The binder covers a long, largely hydrophobic surface formed by the helices of the exodeoxyribonuclease 7 small subunit from unclassified Lachnospiraceae. An 89-residue minibinder, it lays its third and fourth helices and the loop between them across this surface, meeting aromatic and aliphatic side chains along with several charged ones.

Target sequence, possibly one domain of the protein: MAKSIEEAFEEIEQTIAKLKDADTPLAESFQLYEKGMKEIAFCNEQIDGIEKKIQILTKEQEQDGV

Starting binder sequence: MSEEIKKIIEELKEKYGGVKVVKEFVEAVNNSEPTAINLLRNIGRFKKASLNAVLKILEERGELSEKEVQFMIDILDILLRLLKALYSS

Backbone model:
């Protein structure tokens, strides 16, 4: 079952919370940042379908003389 | 929407305006027509630039400062908020 964008948002939030934890070691902090950026890249891929919707709306506005 | 994204960018610029990777991100957004598409394109470039900046810090010093960890937190938070704004619009 594919991960939803909302689930990915929750994972990014959990990553941020762990980075804020004073007990998080440096090596884990870097791994958490890399993981967070990968989750953002996942969301960016999912929004790519939304980007196509935005492009269609932009073309309609350009063609619509109203 | 765009106003929300603009406010988020202003918060980041106010806090981190002297950080090179943030300056480059703000310049890319400001030099392009402000649209969700341009922000999406620049998010991928910003991801790569910020990871490379952290790698350079580790190569030069072998550690991250508390301020640099806070930068990582704030970057993830701002990117998450941008994604939420685009997704919910």
């Amino acid at each position: 079952m594919a991960k939803s964008i909302e689930e990915a948002f929750e994972e990014i939030e959990q990553t941020i919370a762990k980075l804020k934890d004073a007990d998080t070691p440096l090596a884990e902090s870097f791994q958490l940042y890399e993981k967070g950026m990968k989750e953002i890249a996942f969301c960016n891929e999912q929004i790519d379908g939304i980007e196509k919707k935005i492009q269609i709306l932009t073309k309609e506005q350009e063609q619509d003389g109203v | 929407m765009s106003e929300e994204i603009k406010k988020i960018i202003e918060e980041l610029k106010e806090k981190y305006g002297g950080v090179k990777v943030v300056k480059e991100f703000v310049e890319a957004v400001n030099n392009s027509e402000p649209t969700a598409i341009n922000l999406l394109r620049n998010i991928g470039r910003f991801k790569k630039a910020s990871l490379n900046a952290v790698l350079k810090i580790l190569e030069e010093r072998g550690e991250l400062s508390e301020k640099e960890v806070q930068f990582m937190i704030d970057i993830l938070d701002i990117l998450l908020r941008l994604l939420k704004a685009l997704y919910s619009s």

Every structure described, and every gain, loss or lack of change, is computed rather than measured. Each variant is built on and compared with the baseline, the best design up to that point.

The first variant, A36L in helix 3, comes out far ahead in the prediction and becomes the baseline. The binder's Ala36 has no consistent partner, whereas leucine reaches target Ile47 and Glu51, plausibly covering surface that a methyl group leaves exposed. The interface also shifts elsewhere: among other changes, binder Leu40 gains contact with target Asn44 and Asp48, while binder Ser50 loses its hydrogen bond to target Tyr33.

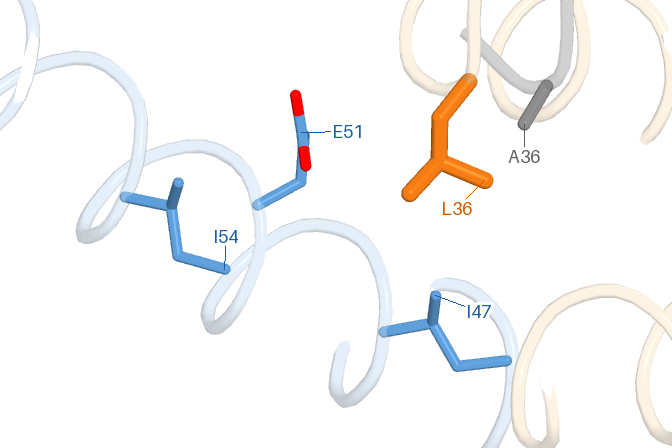
A36L beside target Ile47, Glu51 and Ile54, with the old side chain in gray, the new one in orange and target residues in blue. The close-ups each come from a single predicted structure, whose polar contacts are dashed; the text goes by what most predictions agree on, which may be fewer bonds.

Combining L36W and L51F in helix 3 with L83F in helix 4 is predicted to impair binding. The first two keep their partners, and Phe83 adds target Phe9 and Cys43, but binder Leu40 loses both its packing and its backbone hydrogen bond with target Asn44. The larger rings may disturb the seating of the helices, although no single substitution can be blamed.

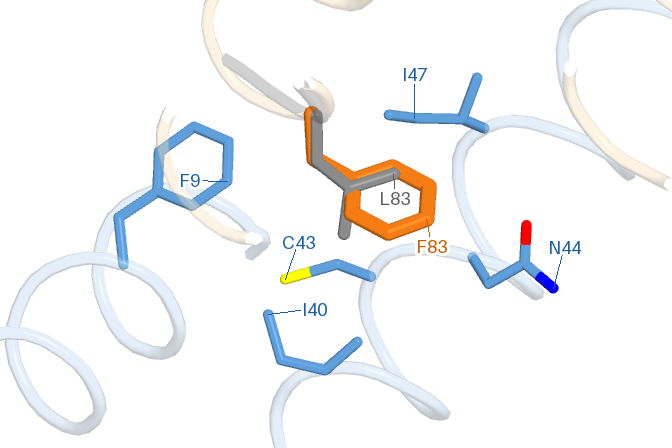
L83F among target Phe9, Ile40, Cys43, Asn44 and Ile47.

With L36K, I37L and K47S, all in helix 3, predicted affinity rises, and the three are carried forward. Lys36 gives up target Ile47 but forms a salt bridge with Glu51, while binder Leu37 adds target Asp48. Ser47 retains target Met37 and releases Ile40 and Ala41. Charge pairing on this acidic stretch is a reasonable explanation, though its contribution is not isolated.

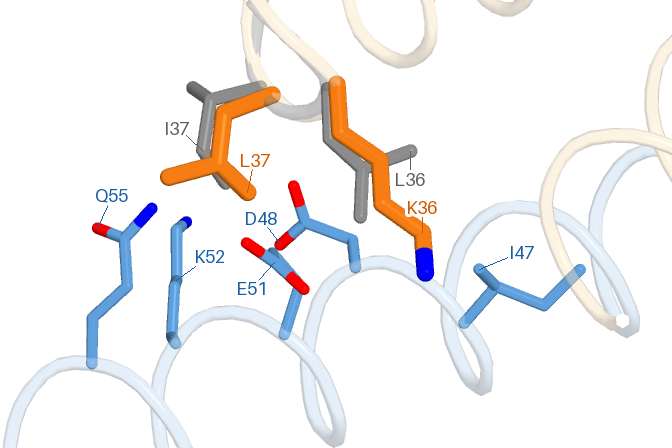
I37L and L36K facing target Ile47, Asp48, Glu51, Lys52 and Gln55.

D77H, in helix 4, leaves predicted affinity about where it was, so the baseline stands. The aspartate only grazes target Ile16, and histidine rests against it more fully. That added contact apparently offers little.

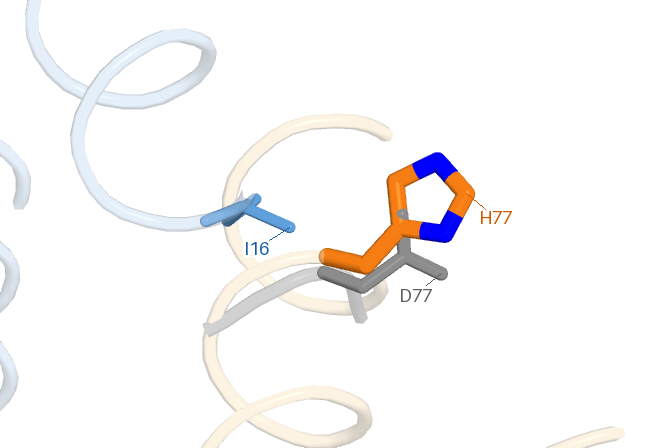
D77H next to target Ile16.

The variant carrying L40Y, L64F and M72L falls far behind in the prediction. In helix 3, Tyr40 keeps target Ile47 but loses Asp48 and Asn44, including the backbone hydrogen bond. Phe64 in the loop moves from target Leu26 to Phe30, and Leu72 in helix 4 keeps target Tyr33 while losing Ser29 and Phe30. The thinner packing at binder positions 40 and 72 may account for the loss.

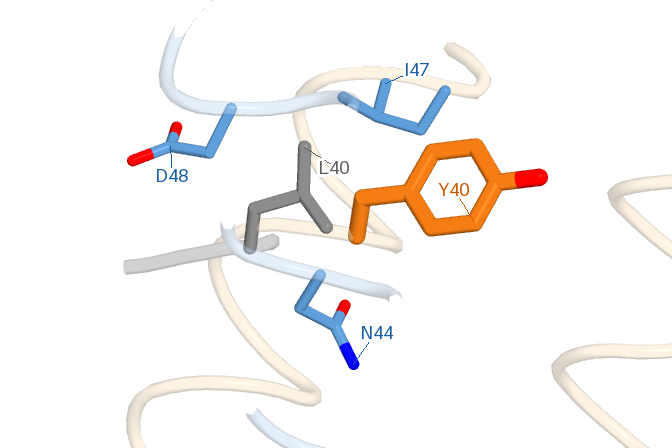
L40Y with target Asn44, Ile47 and Asp48.

S50A and L55K in helix 3, together with L64F, are predicted to be harmless but bring no gain. Ala50 makes a backbone hydrogen bond to target Tyr33, and Lys55 lies against target Phe30 as leucine did, presumably through its aliphatic stem. Phe64 again trades target Leu26 for Phe30, which suggests that this exchange was not the main fault in the preceding variant.

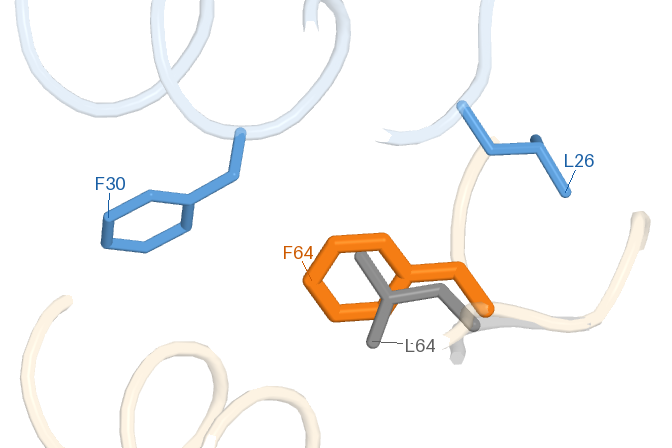
L64F near target Leu26 and Phe30.

L79N, in helix 4, comes out level with the baseline in the prediction. Leucine touches target Met37 and Ile40, whereas asparagine keeps only Ile40. An amide beside hydrophobic residues might be expected to carry a cost, so the position may be only partly buried.

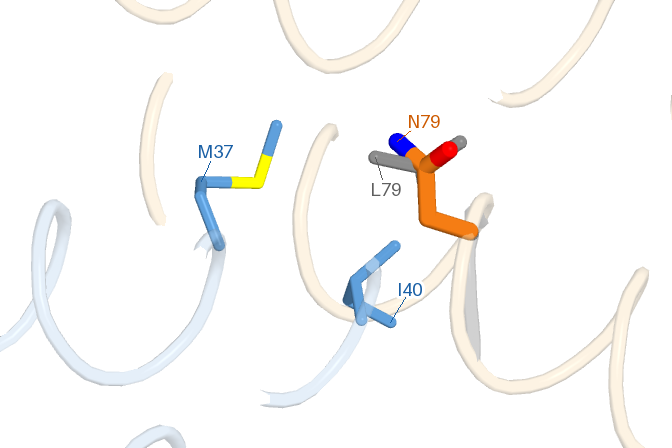
L79N alongside target Met37 and Ile40.

The loop substitution E63Y makes no appreciable difference to predicted binding. Glutamate has only a glancing contact with target Leu26, and tyrosine finds no stable partner, consistent with a position at the margin of the interface.

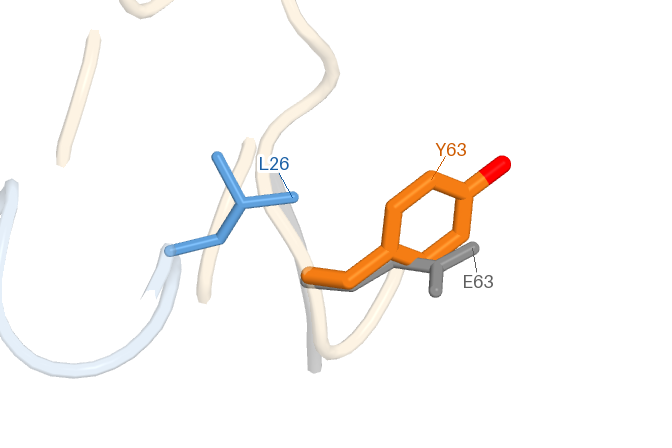
E63Y and target Leu26.

Predicted affinity also holds steady with L79D. Like asparagine, aspartate keeps target Ile40 and loses Met37, which binder Ile75 now contacts. Tolerance of both an amide and a charge strengthens the inference that the leucine at this helix 4 position contributes little.

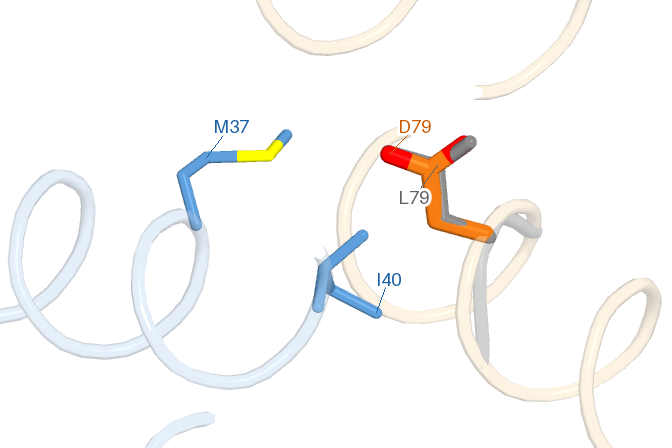
L79D alongside target Met37 and Ile40.

Y87F, near the end of helix 4, is predicted to be harmless. Removing the hydroxyl eliminates a hydrogen bond to target Glu6, but the ring still sits among target Ile5, Glu6, Phe9 and Ile47. The hydrogen bond therefore seems dispensable, perhaps because water can satisfy the glutamate equally well.

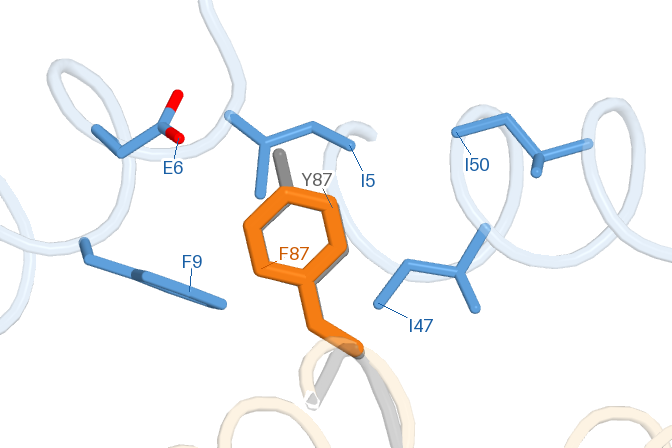
Y87F among target Ile5, Glu6, Phe9, Ile47 and Ile50.

Shortening a helix 4 side chain with I75V has a neutral predicted effect. Isoleucine and valine both merely brush target Tyr33 and Met37, so there is probably little packing to lose.

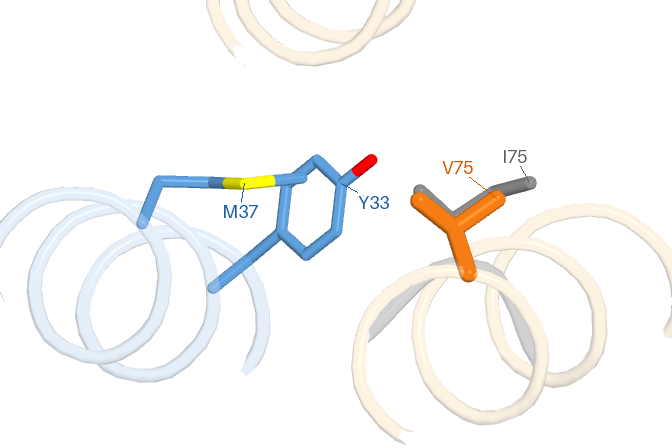
I75V near target Tyr33 and Met37.

S47N, in helix 3, neither improves nor impairs predicted binding. Asparagine preserves the contact with target Met37 and adds a hydrogen bond to its backbone, while binder Leu51 loses its hold on the same methionine. The two changes may offset each other.

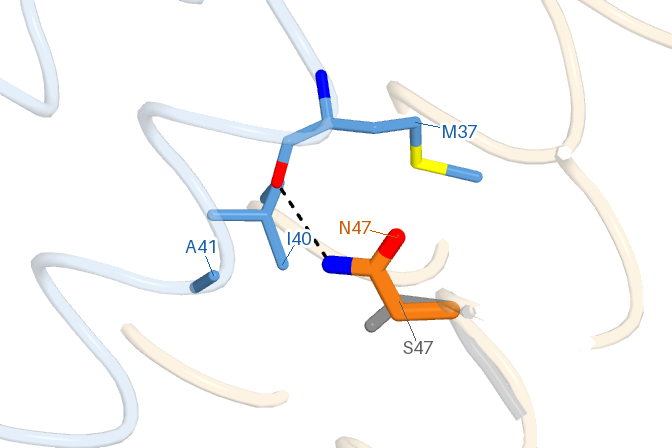
S47N with target Met37, Ile40 and Ala41.

The combination of G44A, S47R and L64F roughly matches the baseline in the prediction. In helix 3, Ala44 skims target Asn44 as glycine did, while Arg47 hydrogen-bonds to the backbone of target Met37 and extends to Ile40 and Ala41. Phe64 now spans target Leu26 and Phe30. Possibly cancelling these gains, binder Met72 loses target Ser29 and Phe30, and binder Leu83 loses target Phe9.

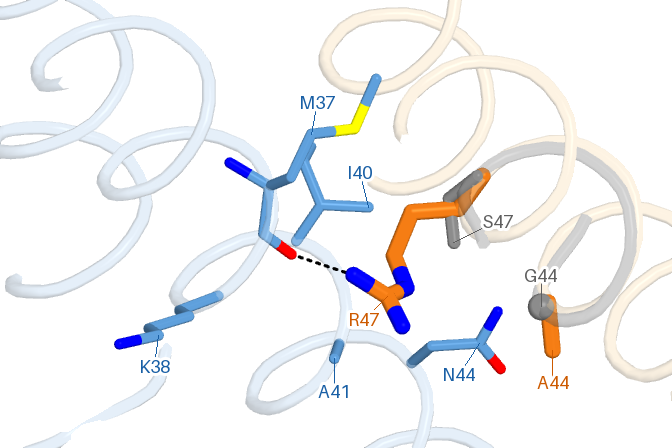
S47R and G44A opposite target Met37, Lys38, Ile40, Ala41 and Asn44.

With V54I in helix 3, predicted affinity is essentially unchanged. Either side chain lies against target Phe30 and Tyr33, so the extra carbon reaches no new partner. Binder Met72 loses its contact with target Phe30 at no evident net cost.

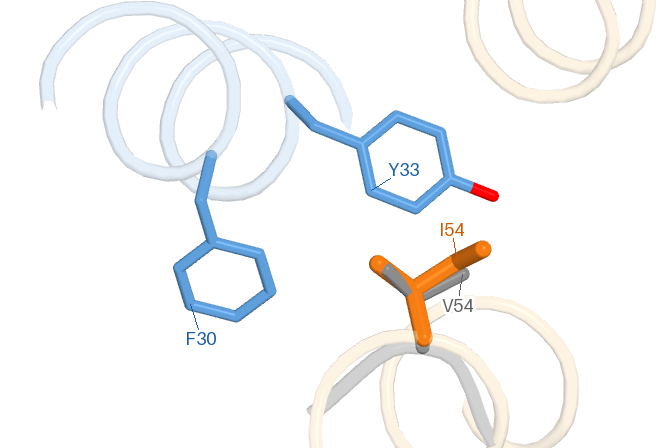
V54I against target Phe30 and Tyr33.

M72R, L80Y and Y87K, all in helix 4, are together predicted to be very harmful. Arg72 retains only target Tyr33, losing Ser29 and Phe30. Tyr80 adds target Ile16 and a hydrogen bond to Glu13, and Lys87 forms a salt bridge with target Glu6 while remaining beside Ile5, Phe9 and Ile47. The new polar bonds probably fail to repay the cost of placing charged groups and a larger ring against hydrophobic surface, but the three effects cannot be separated.

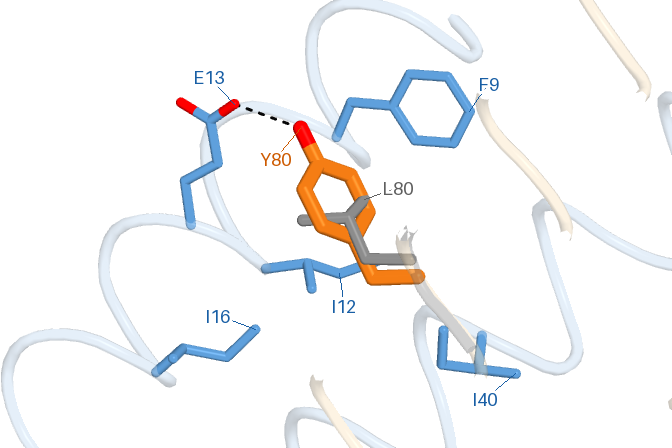
L80Y among target Phe9, Ile12, Glu13, Ile16 and Ile40.

When L55K in helix 3 is joined by F71I and L76R in helix 4, predicted affinity falls sharply. Lys55 keeps target Phe30, as in the earlier neutral variant, and Ile71 gives up only a faint contact with target Tyr33. Leu76, however, nestles among target Ile16, Tyr33, Gly36 and Met37. Arginine keeps these partners and hydrogen-bonds to target Thr15 and to the backbones of Thr15, Leu32 and Tyr33. Burial of its charge between the target's helices is the likeliest cause, although L76R is not tested alone.

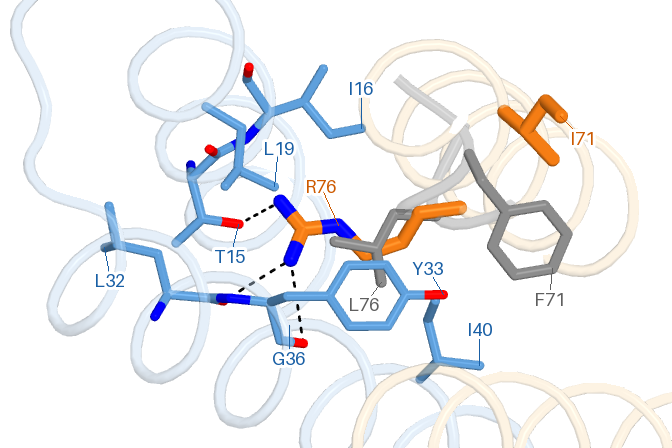
L76R and F71I with target Thr15, Ile16, Leu19, Leu32, Tyr33, Gly36 and Ile40.

L37R and L55W in helix 3, with K84N in helix 4, come out about even with the baseline in the prediction. Arg37 gains a salt bridge to target Asp48 and a hydrogen bond to Gln55, but approaches the like charge of target Lys52. Trp55 stays on target Phe30, and Asn84 keeps target Phe9 while losing the salt bridge to Glu13. The electrostatic gains and losses may roughly balance.

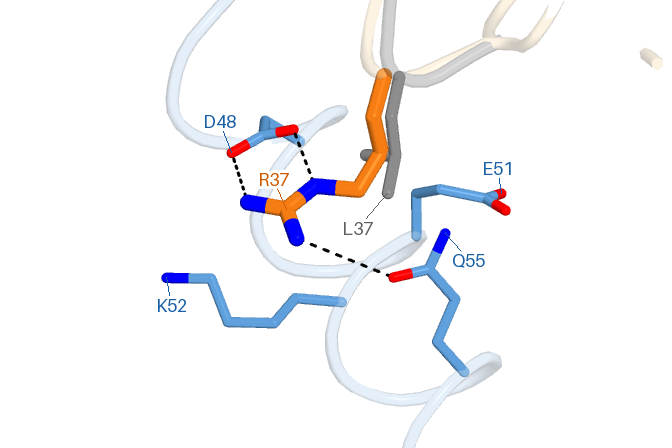
L37R facing target Asp48, Glu51, Lys52 and Gln55.

The best design overall is thus the third variant, which differs from the start by A36K, I37L and K47S. It comes out far ahead of the starting binder in the prediction, and its interface is modelled with confidence.

Final binder sequence: MSEEIKKIIEELKEKYGGVKVVKEFVEAVNNSEPTKLNLLRNIGRFSKASLNAVLKILEERGELSEKEVQFMIDILDILLRLLKALYSS

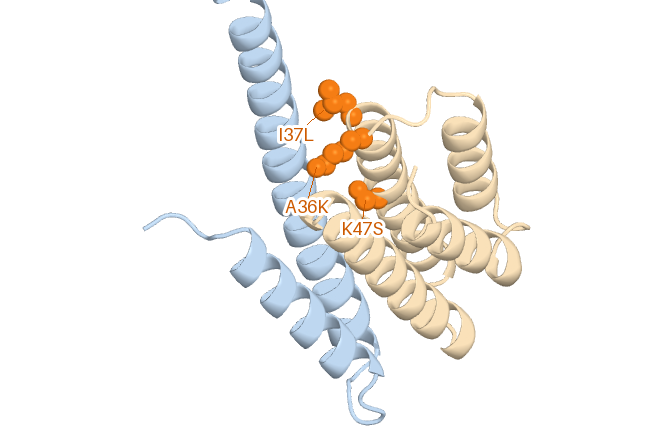
The final complex, with the target in pale blue, the binder in pale orange and the side chains that differ from the start as orange spheres.

Against this target, the predictions favor a hydrophobic binding face with charge at its margins. On binder helix 4, Met72, Leu76, Leu80, Leu83 and a tyrosine or phenylalanine at position 87 cover the surface around target Phe9, Ile16, Tyr33 and Ile40. On helix 3, Leu51, Val54 and Leu58 gather around target Phe30, and binder Leu40 fits against target Asn44, Ile47 and Asp48. Both predicted gains involve binder position 36, which appears to need a side chain long enough to reach target Glu51: leucine, or lysine in the company of binder Leu37 and Ser47.

Binder positions 47, 63, 75, 77 and 79 accept the single substitutions tried without predicted benefit, and extra hydrogen bonds are no reliable sign of improvement. The predictions disfavor the combinations that bring aromatic bulk to binder positions 36, 40, 51, 80 and 83, or positive charge to positions 72, 76 and 87. Because those substitutions come in groups, the warning applies more firmly to the pattern than to any one residue: avoid crowding the closely fitting aliphatic positions, and keep charge out of the hydrophobic center.